# A minibinder against an Aeropyrum BFN domain-containing protein

The target is a BFN domain-containing protein from Aeropyrum: MPVLPGEGLVKVVDVDAYIKRMSDPRSGFVFDVTVMELKLENGSKFVMSNIPVEIVEAVNVMKNNIDTPRRQSLFIFLMNSEVFKDAAVNFVKEVVIDEIDQNTGLYTATLVLEEDGFKLKLKMIPSHAVYLALIAGRPIYVLEKLVHESYSEEEY

The starting design is a 76-residue minibinder: ERRRRRREEDEEEEIFEFLERMFRKVLRRRRRRGRSVSPKVLIELFILFLLFNQNGPPEEQEKRRREFEELLEELR

Predicted starting complex, target first:
């Protein structure tokens, strides 16, 4: 197993997505925040906020937490597309959340596609990449460095 | 040009060529099951292409999009 860029990967064992209601303590203004929560094999969590609400919906449909809505989002449409699903199942190899822009706090994922030993790596918004991995039934990883940095910022 | 990529152990292919092979395999499997290439299938392939055609400068993305449109006419 030659080369990771000198850092380990942590496997995701479960994905949850939900809407969290928050309030601004100064104004009392109430607002909703979308959340994707990745449960890691080491027992910790990796959390991303402000994901598309349509992905929250799609994940919950996949997990049988809600019924498929009559009014379909693009993500629901794609998860029910035979062509899209065939491509995902046969060509998605894995997803790795492996970058953060320290100035913006935005994460980036690498989507790895593979066909007969040939690989194509695409940079992608992490919630979109996770959605694809779930459809494909393929593993999701987070770069270990990012997990440790997330803990540092959480409580304070 | 290809020699400049020796920093990576796995060879990466040009995005369009990878996607073309992927689409041809998907369509070949459908034809074996007696399924045709309907307008719905073409739309699904176009969406899939757009999803994966996000790398590189806009000029390269546009070139690949034109090549993809030619491919769709061939695959129709």

Two binder helices lie across a largely hydrophobic patch of target helices and strands. Helix 1 runs from the target's Leu120 past Phe91 to Val83, forming salt bridges with Glu115, Asp116 and Asp86. Helix 2 rests against the target's Phe77, Leu78, Phe84 and Leu122.

All structures and outcomes here are computed, and none is measured in a laboratory. Each candidate carries one binder mutation and is compared with the parent sequence, the best design up to that point.

## The two helices and the loop after helix 2

Problem: What happens when isoleucine 47, in helix 2, is changed to leucine?

Solution: Predicted binding is stronger, and this candidate becomes the parent sequence. Ile47 packs against the target's Leu78, whereas Leu47 lightly brushes Leu74, Phe77 and Leu78. Branching farther from the backbone may suit this broad hydrophobic surface. The binder's Phe18 also gains contact with the target's Phe91.

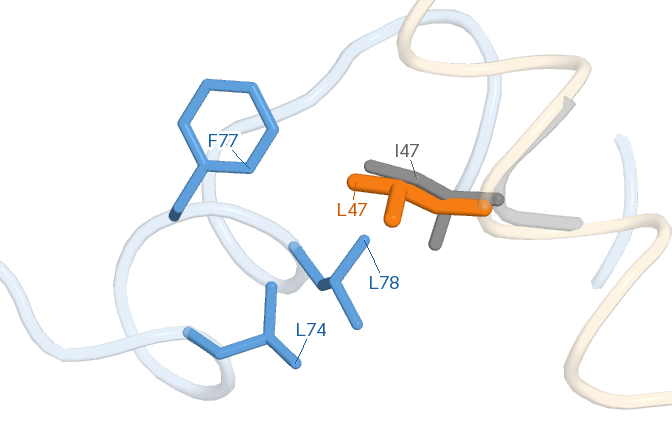
Isoleucine 47 to leucine, with the old side chain gray, the new one orange, and target residues Leu74, Phe77 and Leu78 blue. Throughout, dashed lines are the polar contacts of just the one model drawn; the text follows the consensus of the predictions, so the two can differ.

Problem: How does arginine 30 to leucine, in helix 1, fare?

Solution: Computed binding is about the same, so the parent sequence stays. Arg30 forms a salt bridge with the target's Glu82 and rests on Val83, while Leu30 only grazes both. The binder's Arg29 gains packing on Asp86, perhaps offsetting this and the contacts lost by its Phe18 and Leu51.

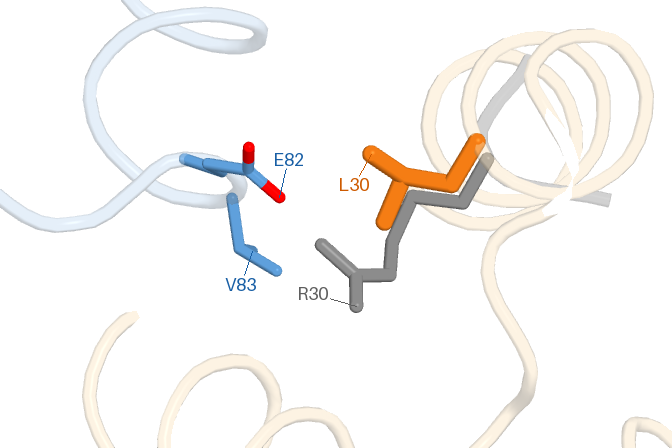
Arginine 30 to leucine, beside the target's Glu82 and Val83.

Problem: What is the effect of isoleucine 15 to arginine, in helix 1?

Solution: The mutation is predicted to destabilize the complex greatly and is dropped. Ile15 sits against the target's strand residues Leu120 and Leu122. With Arg15, the binder has no reliable modelled position. A long, flexible side chain probably fits poorly against these leucines, and they offer nothing to pair with its charge.

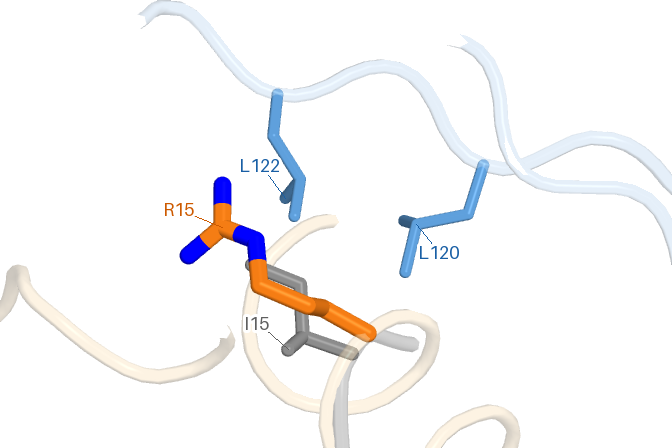
Isoleucine 15 to arginine, near the target's Leu120 and Leu122.

Problem: What follows from asparagine 55 to aspartate, in the loop after helix 2?

Solution: Computed binding goes down, and Asn55 stays. It lies against the target's Leu122 and hydrogen bonds to the backbone of Lys123. Asp55 loses that bond and hardly reaches Leu122. Asparagine's amide can donate a hydrogen bond and aspartate's carboxylate cannot, which may explain the difference.

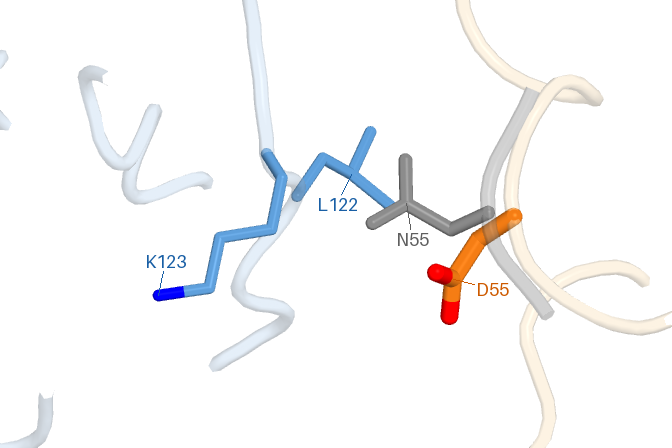
Asparagine 55 to aspartate, beside the target's Leu122 and Lys123.

## Helix 2 and the N-terminal loop

Problem: How does the complex respond to glutamate 44 to tyrosine, in helix 2?

Solution: Predicted binding is far weaker, so the candidate is set aside. Glu44 nestles against the target's Phe77, Ser81 and Val83 and hydrogen bonds to Ser81. Tyr44 leaves the binder's placement uncertain. Although tyrosine has a hydroxyl, its rigid ring probably cannot reproduce that bond's geometry.

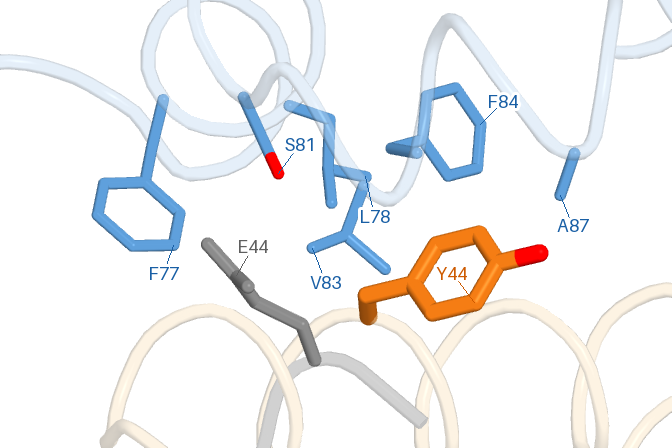
Glutamate 44 to tyrosine, among target residues including Phe77, Ser81 and Val83.

Problem: What does leucine 51 to phenylalanine do in helix 2?

Solution: It is predicted to stabilize the complex and is carried forward. Phe51 keeps leucine's contacts with the target's Phe84, Met124 and Leu132 and also reaches His128. The binder's Phe52 gains Leu132 as well. The larger aromatic side chain seems to fill this mostly hydrophobic space more completely.

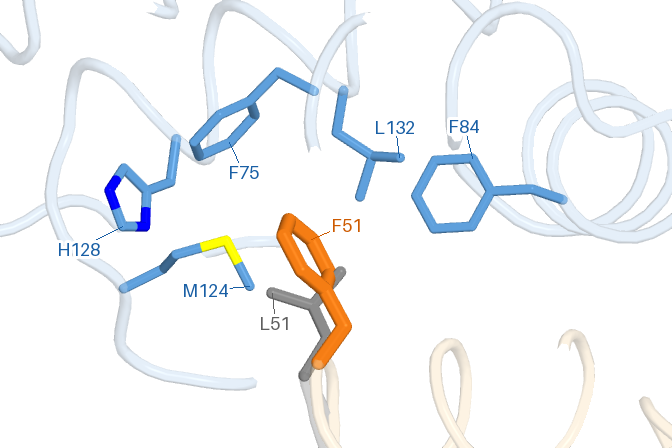
Leucine 51 to phenylalanine, with the target's Phe75, Phe84, Met124, His128 and Leu132.

Problem: What comes of glutamate 13 to arginine, in the N-terminal loop?

Solution: The predicted effect is neutral, and the parent sequence stands. Glu13 only skims the target's Phe118 and Leu120, and Arg13 makes no lasting contact. The binder's Ile15 loses its packing on Leu120, at no evident cost here.

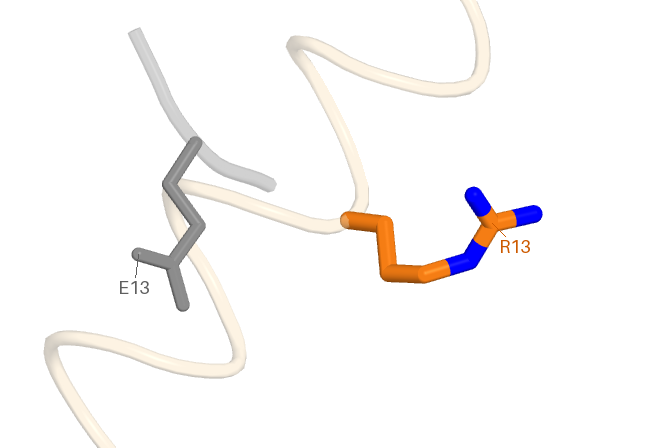
Glutamate 13 to arginine, with the old binder overlaid on the new pose and no target residue close enough to draw.

Problem: How does arginine 6 to alanine, earlier in that loop, compare?

Solution: Computed binding hardly moves, so Arg6 remains. Neither side chain touches the target consistently, which suggests this position contributes little. Elsewhere, the binder's Phe52 loses contact with the target's Leu113.

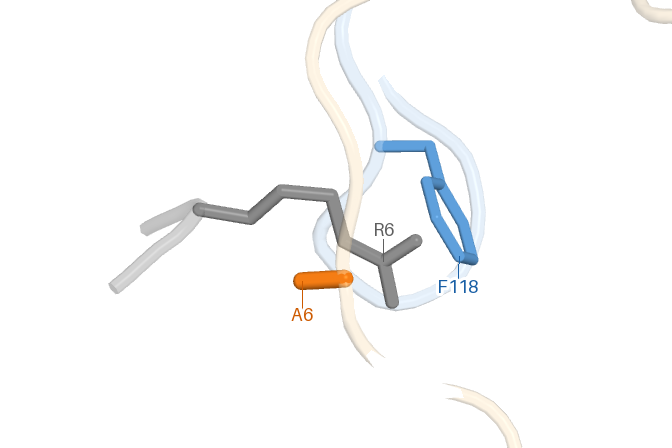
Arginine 6 to alanine, with the old binder overlaid on the new pose and the target's Phe118 shown.

Problem: Back in helix 2, what results from glutamate 44 to valine?

Solution: Computed binding drops sharply, and the mutation is discarded. Glu44's contacts with the target's Phe77, Ser81 and Val83 give way to an uncertain binding arrangement. Valine might seem suited to the hydrophobic neighbors, but its side chain cannot hydrogen bond to Ser81, a likely reason for the drop.

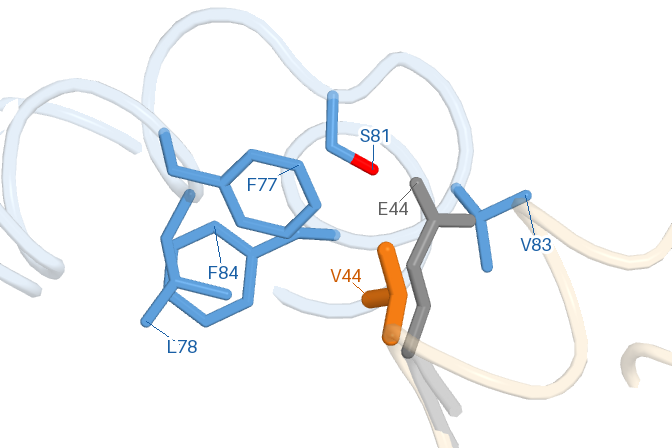
Glutamate 44 to valine, near the target's Phe77, Leu78, Ser81, Val83 and Phe84.

## The helix faces along the target's surface

Problem: What happens with arginine 29 to histidine, in helix 1?

Solution: The predicted effect is strongly negative, so Arg29 stays. It forms a salt bridge with the target's Asp86 and leans on Asn90. His29, shorter and usually uncharged, loses the bridge and just brushes Asn90. The binder's Leu47, Phe51 and Phe52 lose contacts too, suggesting that the bridge helps seat the whole binder.

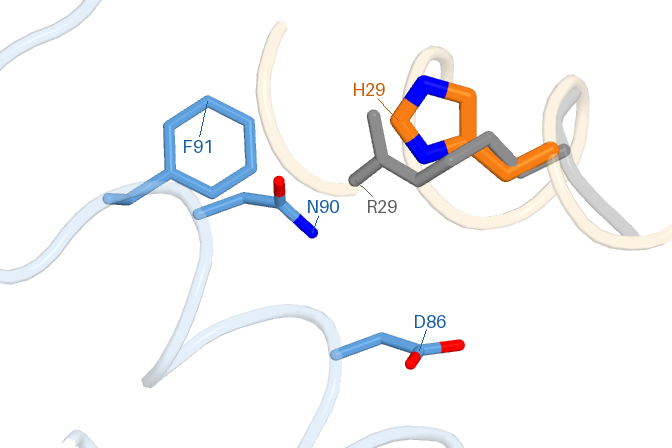
Arginine 29 to histidine, beside the target's Asp86, Asn90 and Phe91.

Problem: How does glutamate 44 to alanine fare?

Solution: Predicted binding is much weaker, and the parent sequence is unchanged. No dependable arrangement of the complex emerges. Alanine is too small to crowd the target's Phe77 or Val83, so excess bulk cannot explain every result here. Losing glutamate's hydrogen bond to Ser81 is a more consistent explanation.

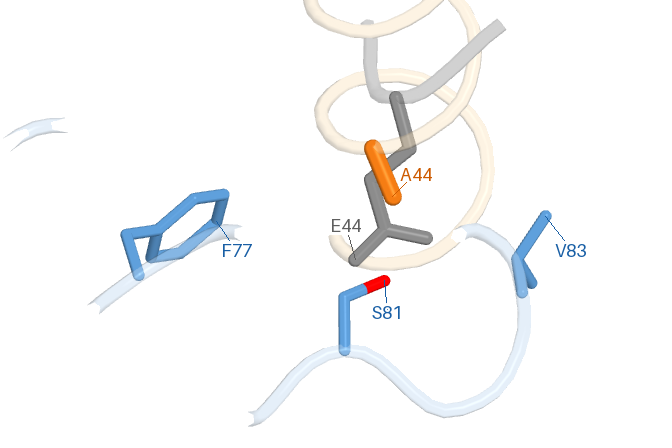
Glutamate 44 to alanine, facing the target's Phe77, Ser81 and Val83.

Problem: And glutamate 44 to isoleucine?

Solution: This is predicted to destabilize the complex severely, and Glu44 is kept. The binder again finds no reliable position. Isoleucine offers more hydrophobic surface than valine or alanine for the target's Phe77 and Val83, but that apparently cannot replace glutamate's reach and its bond to Ser81.

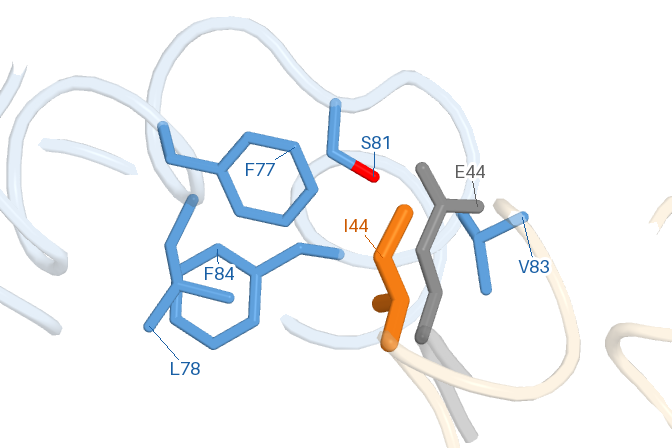
Glutamate 44 to isoleucine, among target residues including Phe77, Ser81 and Val83.

Problem: What is the effect of isoleucine 15 to methionine, in helix 1?

Solution: Computed binding falls steeply, so Ile15 remains. Its packing on the target's Leu120 and Leu122 is replaced by an uncertain placement of the binder. Methionine is hydrophobic yet fares as arginine does. Both are long and flexible, suggesting that isoleucine's compact, branched shape matters.

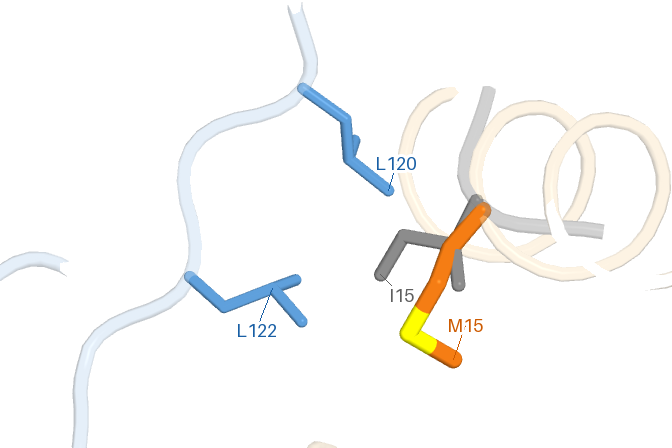
Isoleucine 15 to methionine, near the target's Leu120 and Leu122.

Problem: What does arginine 30 to leucine do now that the parent sequence carries Phe51?

Solution: Computed binding goes up, and Leu30 joins the parent sequence. Arg30's salt bridge with the target's Glu82 gives way to packing on that residue. The binder's Arg29 gains packing on Asp86, while its Val41 loosens from Val83. Unlike in the earlier neutral attempt, positions 18 and 51 keep their contacts, so the benefit may depend on Phe51.

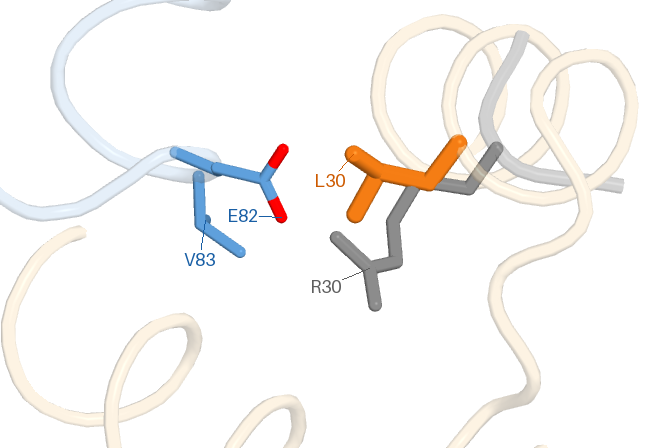
Arginine 30 to leucine, with the target's Glu82 and Val83.

## The rim of the interface

Problem: With Leu30 in place, how does glutamate 13 to arginine fare?

Solution: The predicted effect is negative, and Glu13 stays. Neither residue holds a steady contact with the target, though the binder's Phe18 loses Phe91. The contacts do not clearly explain why this mutation is neutral earlier and unfavorable now.

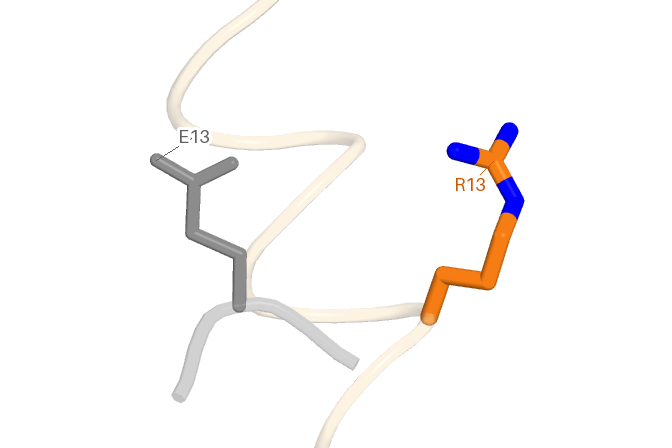
Glutamate 13 to arginine, with the old binder laid over the new pose and no target residue near enough to show.

Problem: What follows from arginine 21 to alanine, in helix 1?

Solution: Predicted binding is weaker, so the mutation is not kept. Arg21 lies against the target's Glu115 and forms a salt bridge with it, whereas Ala21 makes no lasting contact. The binder's Ile15 also loses Leu120, and its Phe18 loses Phe91. The charge pair may steady this stretch of helix.

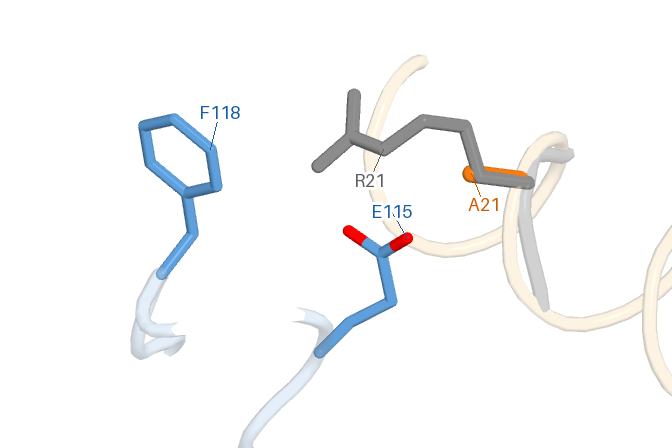
Arginine 21 to alanine, beside the target's Glu115 and Phe118.

Problem: What happens with glycine 56 to phenylalanine, in the loop after helix 2?

Solution: The predicted effect is strongly negative, and Gly56 is retained. Neither residue steadily touches the target, yet helix 2's contacts change. The binder's Leu47, Leu48 and Phe51 lose Leu78, Ala87 and Phe84, respectively, while its Phe51 gains Leu111 and its Glu44 hydrogen bonds to Val83's backbone. Glycine may permit a loop shape that phenylalanine cannot adopt.

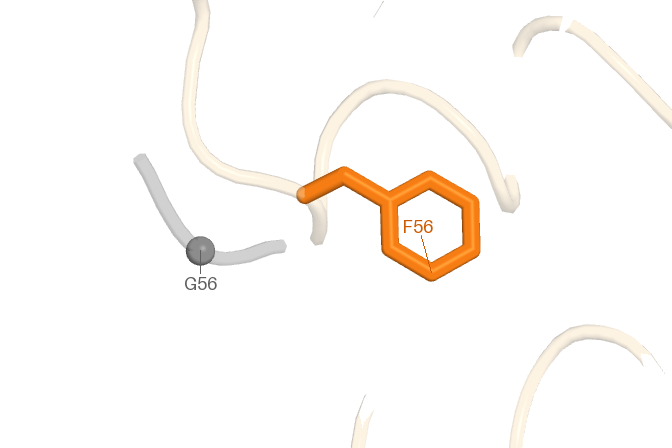
Glycine 56 to phenylalanine, with no target residue close enough to draw.

Problem: How does valine 41 to isoleucine, in helix 2, compare?

Solution: Computed binding is essentially unchanged, so Val41 stays. It only grazes the target's Val83, whereas the longer Ile41 packs against it, and the binder's Glu44 gains a hydrogen bond to Val83's backbone. Added contacts do not always strengthen predicted binding.

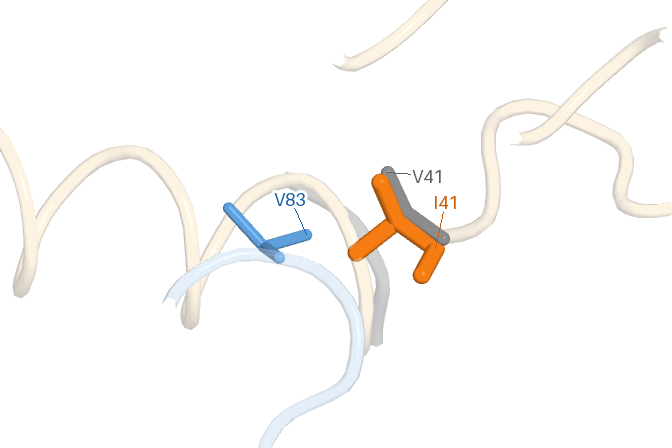
Valine 41 to isoleucine, next to the target's Val83.

## The final design and the target's preferences

The best design combines isoleucine 47 to leucine, leucine 51 to phenylalanine and arginine 30 to leucine. Its predicted binding is far stronger than the starting design's, and its interface is modelled with confidence.

Its sequence is: ERRRRRREEDEEEEIFEFLERMFRKVLRRLRRRGRSVSPKVLIELFLLFLFFNQNGPPEEQEKRRREFEELLEELR

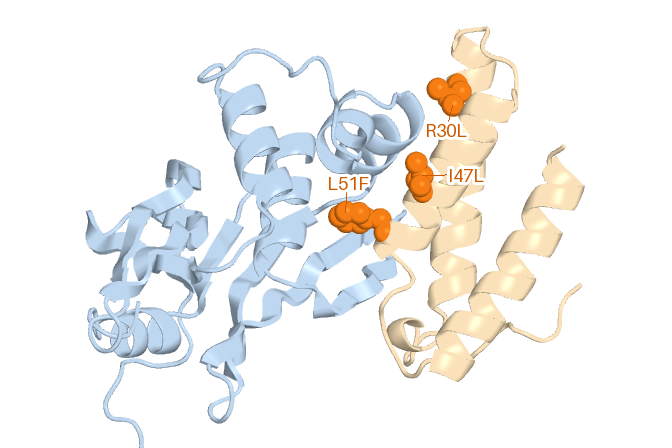
The whole final complex, with the target pale blue, the binder pale orange and the side chains that differ from the start as orange spheres.

The predictions favor hydrophobic side chains of particular shapes: branched Ile15 against the target's Leu120 and Leu122, Leu47 against Leu74, Phe77 and Leu78, and aromatic Phe51 against Phe84, Met124, His128 and Leu132. With Phe51 present, they also favor Leu30 beside the target's Glu82. The binder's Phe18, Met22, Val26, Leu48 and Phe52 complete the modelled hydrophobic face, though none is tested by mutation.

Among polar residues, the predictions favor Glu44 and Asn55 for hydrogen bonds to the target's Ser81 and Lys123 backbone, and Arg21 and Arg29 for salt bridges to its Glu115 and Asp86. Binder positions 6 and 41 tolerate the mutations tried. The predictions argue against replacing Glu44, removing either of those salt bridges, or placing long flexible side chains at 15, aspartate at 55, phenylalanine at 56 or, in the final design, arginine at 13.